Biochemist: The target is phenolic acid decarboxylase subunit D, with this sequence: MICPRCTHETVDTVTTSLVPGVWDVLQCVRCLYMWRTTEPDRRTRREAYPVEFRLTRADIDNAPEVPVVPPLVTG

The starting design is an 85-residue minibinder: GLPISEEMKKIFRKTSDEIKKKQKEEGLSPEETVEMMVRELVKIFSQMYPEYDAADIEKAIVKLFKEEMGSVKPLLFMFPDVIYQ

In silico complex, binder last:
Amino acid sequence: MICPRCTHETVDTVTTSLVPGVWDVLQCVRCLYMWRTTEPDRRTRREAYPVEFRLTRADIDNAPEVPVVPPLVTG
Amino acid sequence: GLPISEEMKKIFRKTSDEIKKKQKEEGLSPEETVEMMVRELVKIFSQMYPEYDAADIEKAIVKLFKEEMGSVKPLLFMFPDVIYQ
Repeated sequence: MICPRCTHETVDTVTTSLVPGVWDVLQCVRCLYMWRTTEPDRRTRREAYPVEFRLTRADIDNAPEVPVVPPLVTG
Repeated sequence: GLPISEEMKKIFRKTSDEIKKKQKEEGLSPEETVEMMVRELVKIFSQMYPEYDAADIEKAIVKLFKEEMGSVKPLLFMFPDVIYQ
């Protein structure tokens, strides 16, 4: 199994359906893309994943810095 | 899509507090902190709302970041397809 977004081969299981065998939520360990196994092919299969959202290794390495998580505006 | 409920807001706030405490205790980077928070929320909401796909849950998380934290910029590296559509 490969990541639909960046083609990395290592995918982690985030959680699974309570009823066995119905669905899994998976995450690519490289680009952090998450999908559910029952989603349409455009989200789950590399060949159907939209070209404009595909990530190369360079895209991941050159990703802009993530700002610090802001405080909650409530409270 | 998955509408935002008061229960989801409470879970978001609780998760934010727990993750920020862990960030301080373990010295997490901003990327690690956001990833951990989003992963936990996806895990919780996937179980609470099994009829919704990960894309719908991710859109709800984007709305929660906007409403509860005032910014979606921390999410850009994880959800560009959800944010920039």

Where do they meet?

Structural biologist: Every structure and binding outcome here is a computed prediction, with no assay behind it. The binder's second helix crosses target strands bearing Asp12, Gln27, Leu32 and Met34. The following loop and the start of helix 3 meet target Arg36, Glu39 and Arg43, while several binder helices surround the target's valine- and proline-rich tail, Val66 to Val73.

Biochemist: How does E31K, in helix 2, fare?

Structural biologist: Predicted binding is much stronger, and this becomes the working design. Lysine touches target Val66 just as glutamate does. Binder Val34 gains target Val69, while binder Pro30 loses Val66. The charge reversal may suit the nearby target Glu65, although no salt bridge appears.

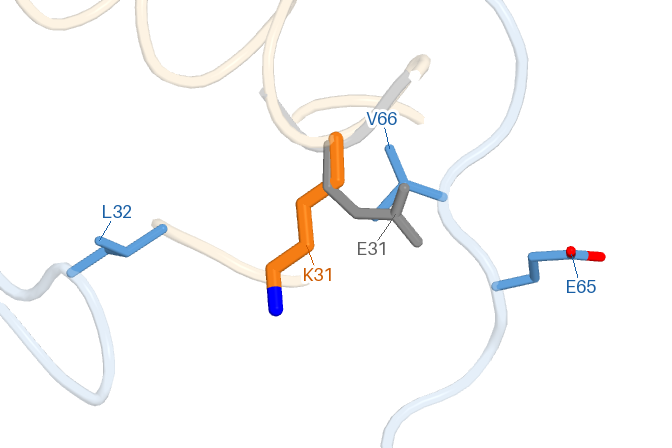
E31K beside target Leu32, Glu65 and Val66, with the old side chain gray, the new one orange and target residues blue. Only one of the repeated predictions is pictured each time, with dashes for its possible hydrogen bonds; the text counts only contacts that most of the models share.

Biochemist: What about P30L, next door?

Structural biologist: It ranks far lower and is dropped. Proline rests against target Val68, whereas leucine finds no lasting partner, and binder Phe12, Arg13 and Ser16 all lose target Leu72. The rigid ring may help position the whole tail.

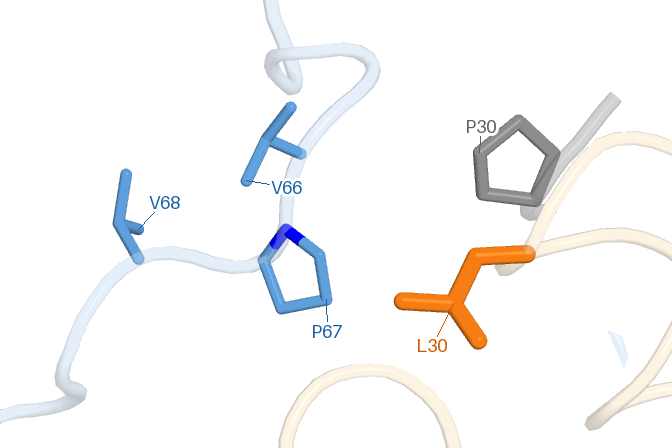
P30L with target Val66, Pro67 and Val68.

Biochemist: And A54K, K73Y and D81N together?

Structural biologist: That candidate ranks far lower and cannot be placed reliably on the target. In the working design, Ala54 contacts target Trp35, Lys73 grazes target Pro67, and Asp81 forms salt bridges with target Arg5 and Arg43. Crowding at 54 or lost charge at 81 could matter, but neither swap is isolated.

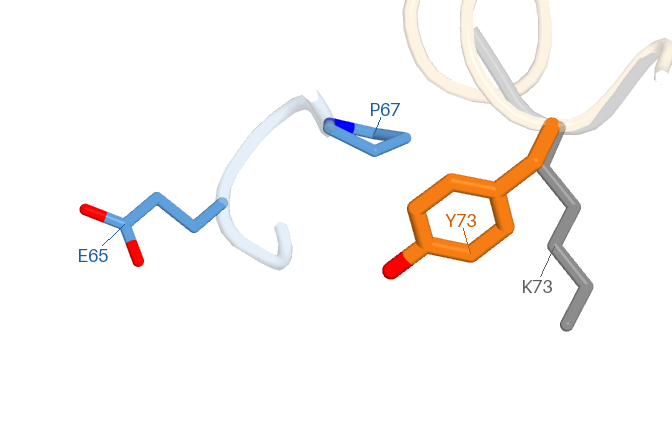
K73Y near target Glu65 and Pro67, with the variant laid onto the earlier design's pose.

Biochemist: What does Y52N do in the loop after helix 2?

Structural biologist: Predicted binding is essentially unchanged, so tyrosine stays. Either residue hydrogen-bonds to target Arg36 through its own backbone, which probably makes the ring dispensable.

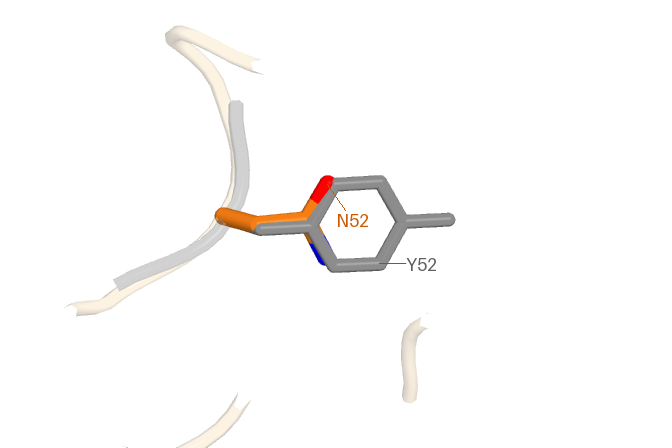
Y52N, with no target residue close enough to be drawn.

Biochemist: How about E68W in helix 3?

Structural biologist: The modelled interface deteriorates, and glutamate stays. The backbone hydrogen bond to target Val73 survives, but binder Ser16, Lys20 and Val34 lose their holds on target Leu72, Pro70 and Val69, respectively. The bulky indole may disturb how the tail lies.

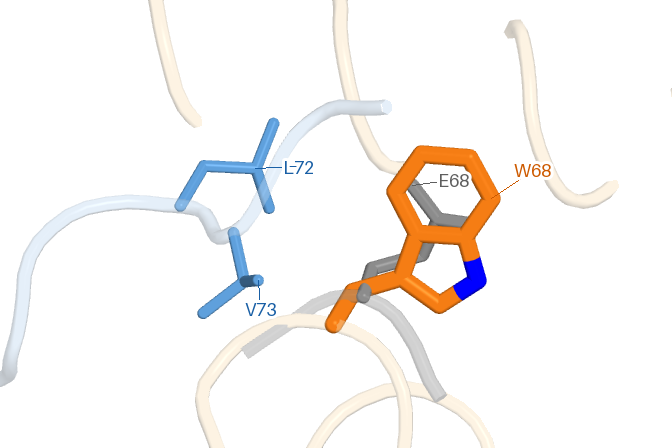
E68W beside target Leu72 and Val73.

Biochemist: Back in helix 2, what comes of E35N?

Structural biologist: It ranks higher and joins the working design. Asparagine keeps glutamate's contact with target Leu32 and adds a hydrogen bond to target Gln27. Binder Lys31 also gains Leu32, and binder Val38 reaches target Met34, though some contacts elsewhere lapse. The shorter, neutral amide seems to seat this helix better against the strands.

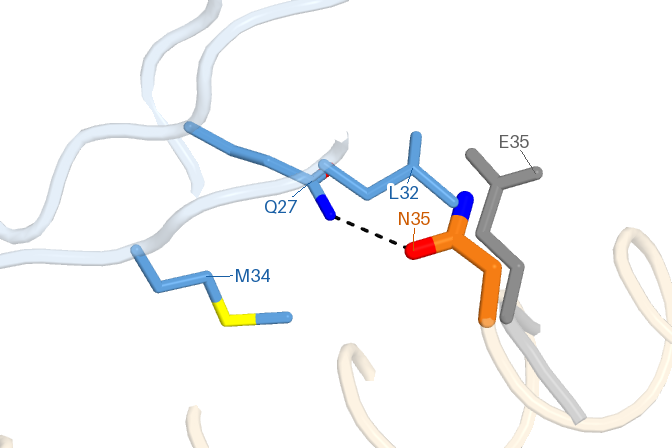
E35N with target Gln27, Leu32 and Met34.

Biochemist: And V42L, further along that helix?

Structural biologist: Predicted binding is much weaker, so valine remains. Leucine retains target Met34 and also reaches target Val14, but binder Arg39 stops lying against target Gln27 and Met34, and binder Val34 loses target Val69. The extra length may wedge the helix out of position.

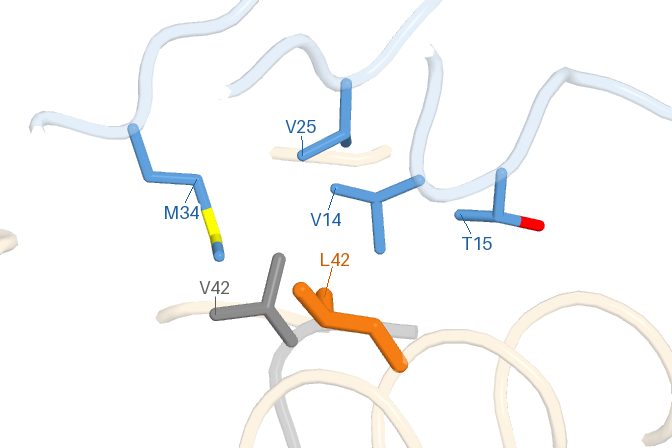
V42L among target Val14, Thr15, Val25 and Met34.

Biochemist: What happens with P30Y?

Structural biologist: The modelled interface deteriorates sharply, and proline stays. Tyrosine touches target Val66 in place of Val68. Binder Phe12 and Arg13 lose target Leu72, and binder Lys20 loses its bond to the backbone of target Pro70. As with leucine, a larger residue here apparently draws the tail away from helix 1.

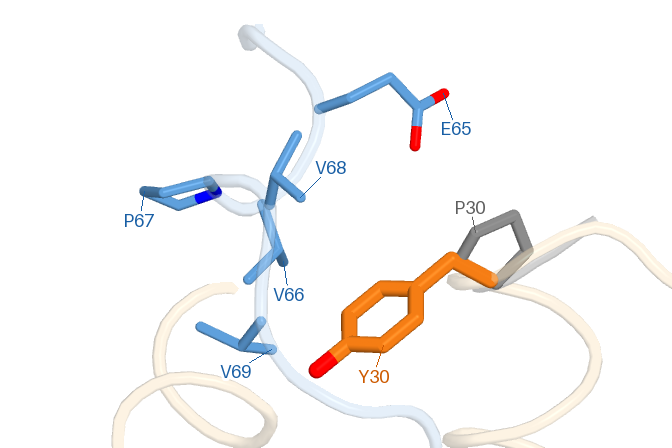
P30Y alongside target residues Glu65 through Val69.

Biochemist: Does S16D, in helix 1, change anything?

Structural biologist: It ranks about level and is not kept. Aspartate makes fuller contact with target Leu72, which serine only brushes. Meanwhile, binder Lys20 gains target Val69, and binder Phe77 trades target Cys31 and Ala63 for Val66. These shifts may simply cancel.

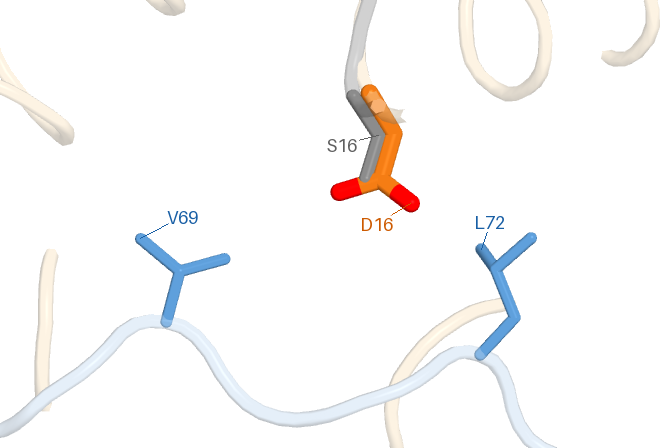
S16D near target Val69 and Leu72.

Biochemist: What about the loop swap D53S?

Structural biologist: Predicted binding hardly moves, so aspartate remains. Both residues touch target Glu39, and serine removes a close pairing of negative charges. That might be expected to help, and the contacts don't explain why it doesn't.

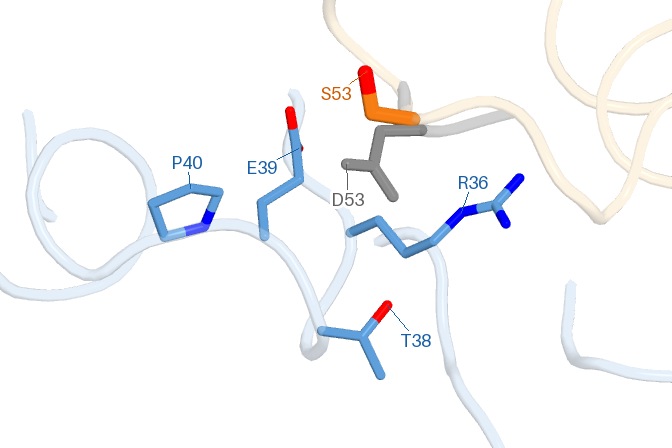
D53S with target Arg36, Thr38, Glu39 and Pro40.

Biochemist: And P74V in helix 4?

Structural biologist: The ranking is much the same, and the swap is left out. Valine sits against target Pro67 as proline does, so either compact nonpolar residue seems adequate. Binder Ala54 loses target Arg36 and binder Phe77 loses target Cys31, at little apparent cost.

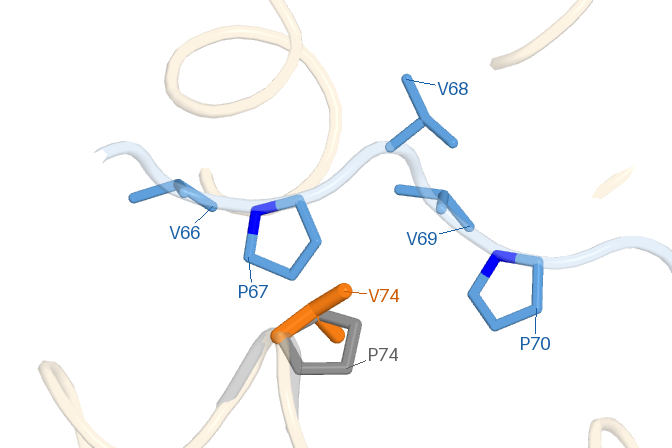
P74V beside target residues Val66 through Pro70.

Biochemist: How does a candidate with T15V, K20Q and E58Q compare?

Structural biologist: The modelled interface improves, and all three enter the working design. In helix 1, position 15 has no stable target contact either way, and Gln20 preserves lysine's hydrogen bond to the backbone of target Pro70. In helix 3, position 58 exchanges a salt bridge with target Arg43 for a hydrogen bond to the backbone of target Met34. Binder Ser16 gains target Leu72, and binder Pro30 gains target Val66 and Pro67. A snugger tail could contribute, but no single swap can take the credit.

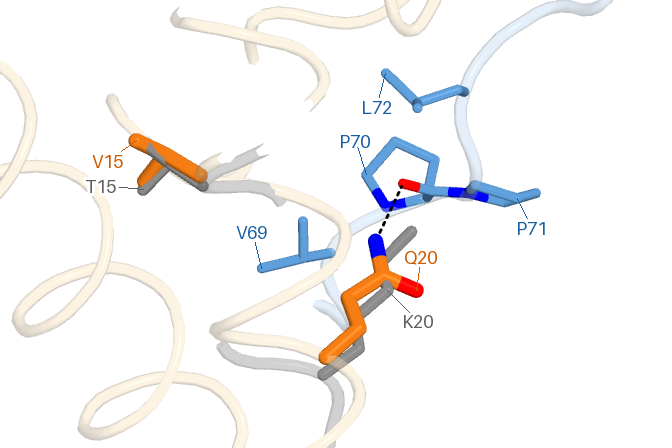
K20Q and T15V with target Val69, Pro70, Pro71 and Leu72.

Biochemist: What does D17Y do in helix 1?

Structural biologist: It leaves predicted binding about where it is and is not adopted. Aspartate only skims target Leu72, and tyrosine makes no consistent contact, so its ring appears to go unused.

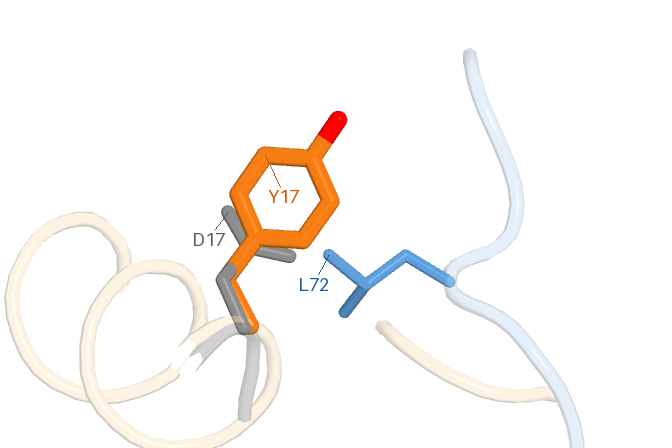
D17Y near target Leu72.

Biochemist: And N35V in helix 2?

Structural biologist: This candidate ranks lower, so asparagine stays. Valine cannot hydrogen-bond to target Gln27 and scarcely reaches target Leu32. Binder Gln20 and Pro30 also lose contacts with the tail. Taken with the glutamate comparison, this suggests that position 35 suits a neutral polar group of the right reach.

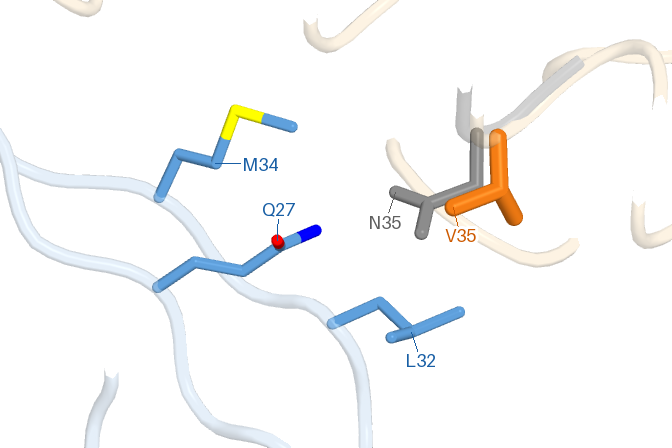
N35V with target Gln27, Leu32 and Met34.

Biochemist: What about combining K43E, E68K and D81E?

Structural biologist: Predicted binding is weaker, and none is kept. Position 43 still touches target Thr15, and 68 retains its backbone bond to target Val73. In helix 5, Glu81 forms a salt bridge with target Arg5 instead of Arg43, keeping target Phe53 and adding Tyr33. Binder Phe77 loses its backbone bond to Arg5, and binder Met69 loses target Pro70. The longer acid or either charge reversal could be responsible.

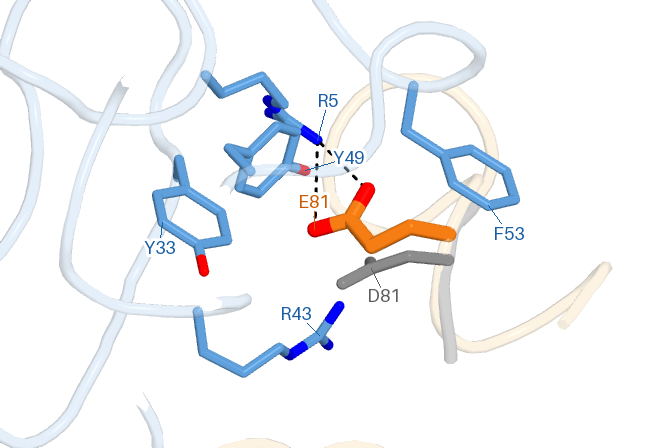
D81E among target Arg5, Tyr33, Arg43, Tyr49 and Phe53.

Biochemist: How do R13S, Q58T and F65L fare together?

Structural biologist: They rank far lower and are discarded. In the working design, Arg13 leans on target Leu72, Gln58 bonds to the backbone of target Met34, and Phe65 lightly touches target Val69. None of the smaller replacements holds a contact, and binder Phe12, Ser16 and Gln20 lose tail contacts too. Lost reach is a plausible cause, though the effects cannot be separated.

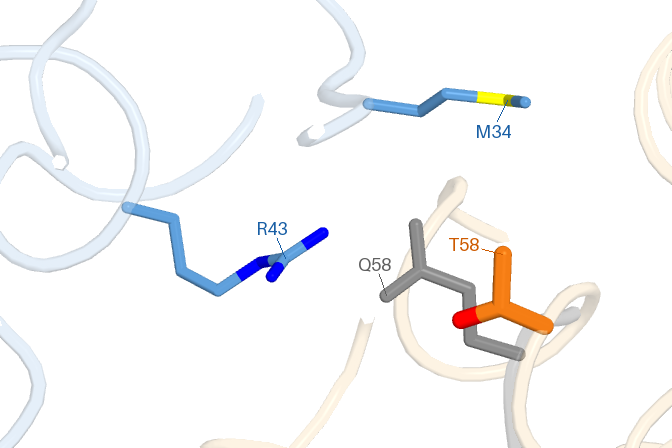
Q58T with target Met34 and Arg43.

Biochemist: And A55V, near the start of helix 3?

Structural biologist: The modelled interface is about as good as before, so alanine remains. Both residues bond through their backbone to target Glu39 and touch target Arg43. The extra methyl groups seem tolerated but find no new partner.

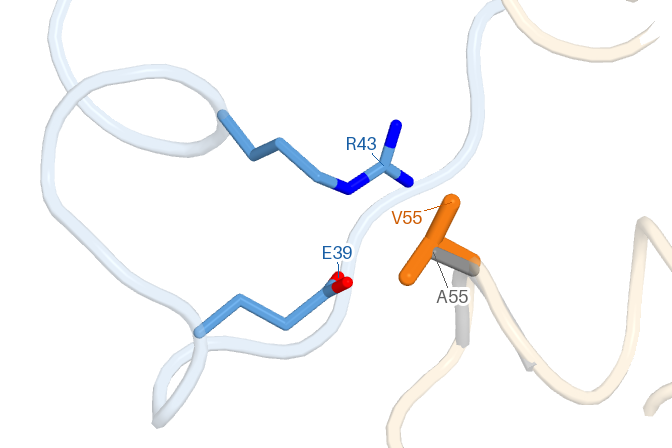
A55V beside target Glu39 and Arg43.

Biochemist: What follows from R39D in helix 2?

Structural biologist: Weaker predicted binding, so arginine is retained. It forms a salt bridge with target Asp12, hydrogen-bonds to target Gln27, and lies against Gln27 and Met34. Aspartate keeps only the hydrogen bond. Both positive charge and length probably matter beside this acidic target residue.

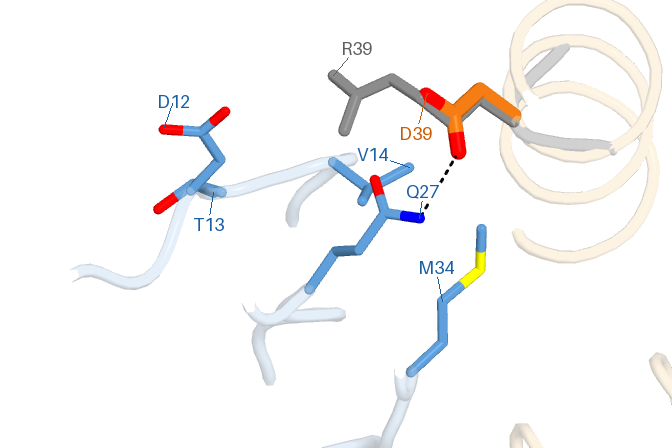
R39D with target Asp12, Thr13, Val14, Gln27 and Met34.

Biochemist: How about D17R, M69H and F79M?

Structural biologist: Predicted binding is stronger, and all three are carried forward. Arg17 settles against target Leu72, which aspartate hardly reaches. His69, in helix 3, keeps methionine's contacts with target Val69, Pro70 and Leu72 and adds a hydrogen bond to the Pro70 backbone. Loop residue Met79 just grazes target Arg5, where phenylalanine has no regular partner. Binder Gln20 gains a bond to the backbone of target Val69, and binder Met37 and Phe65 close against that valine, although binder Phe12 loses Leu72. A better grip on the tail is a likely explanation, but the gain belongs to the group.

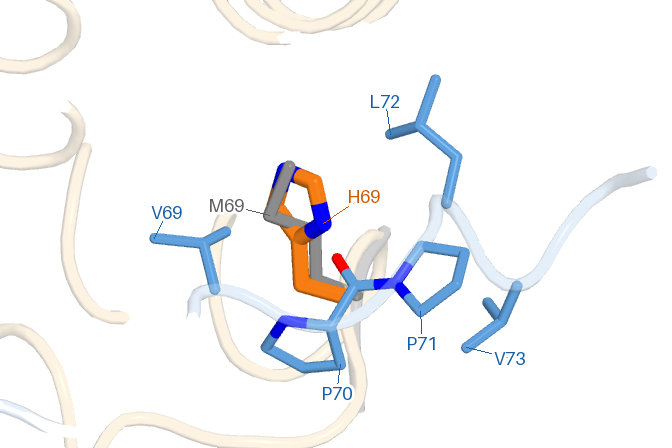
M69H alongside target residues Val69 through Val73.

Biochemist: Which design ranks highest overall?

Structural biologist: That one, carrying T15V, D17R, K20Q, E31K, E35N, E58Q, M69H and F79M. It ranks far higher than the start, and its interface is predicted with confidence. Its sequence is: GLPISEEMKKIFRKVSREIQKKQKEEGLSPKETVNMMVRELVKIFSQMYPEYDAADIQKAIVKLFKEEHGSVKPLLFMMPDVIYQ

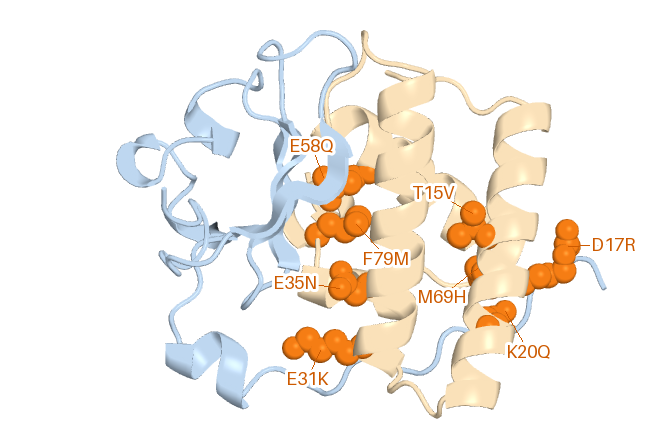
The whole final complex, with the target pale blue, the binder pale orange and side chains that differ from the start as orange spheres.

Biochemist: So what does this target want from a binder?

Structural biologist: The predictions favor holding the tail and the strands together. Along the tail, they favor proline at binder position 30 and lysine over glutamate at 31. Binder Arg13, Ser16 and Arg17 cover target Leu72, while nonpolar Val34, Met37 and Phe65 on the binder surround target Val69. Binder Gln20 and His69 supply hydrogen bonds to the tail's backbone, though these two and Arg17 are supported only by grouped swaps.

Across the strands, the predictions favor a short amide at binder 35 for target Gln27, a long positive side chain at 39 for target Asp12, and compact valine at 42 against target Met34. Binder Gln58 bonds to the target's backbone and binder Asp81 pairs with target Arg43, though neither contribution is isolated.

The things to avoid are bulky replacements at binder 30, extra length at 42, tryptophan at 68, valine at 35 and an acid at 39. The swaps at binder 52, 53, 55 and 74, which preserve a backbone bond or simple surface contact, make little difference to predicted binding.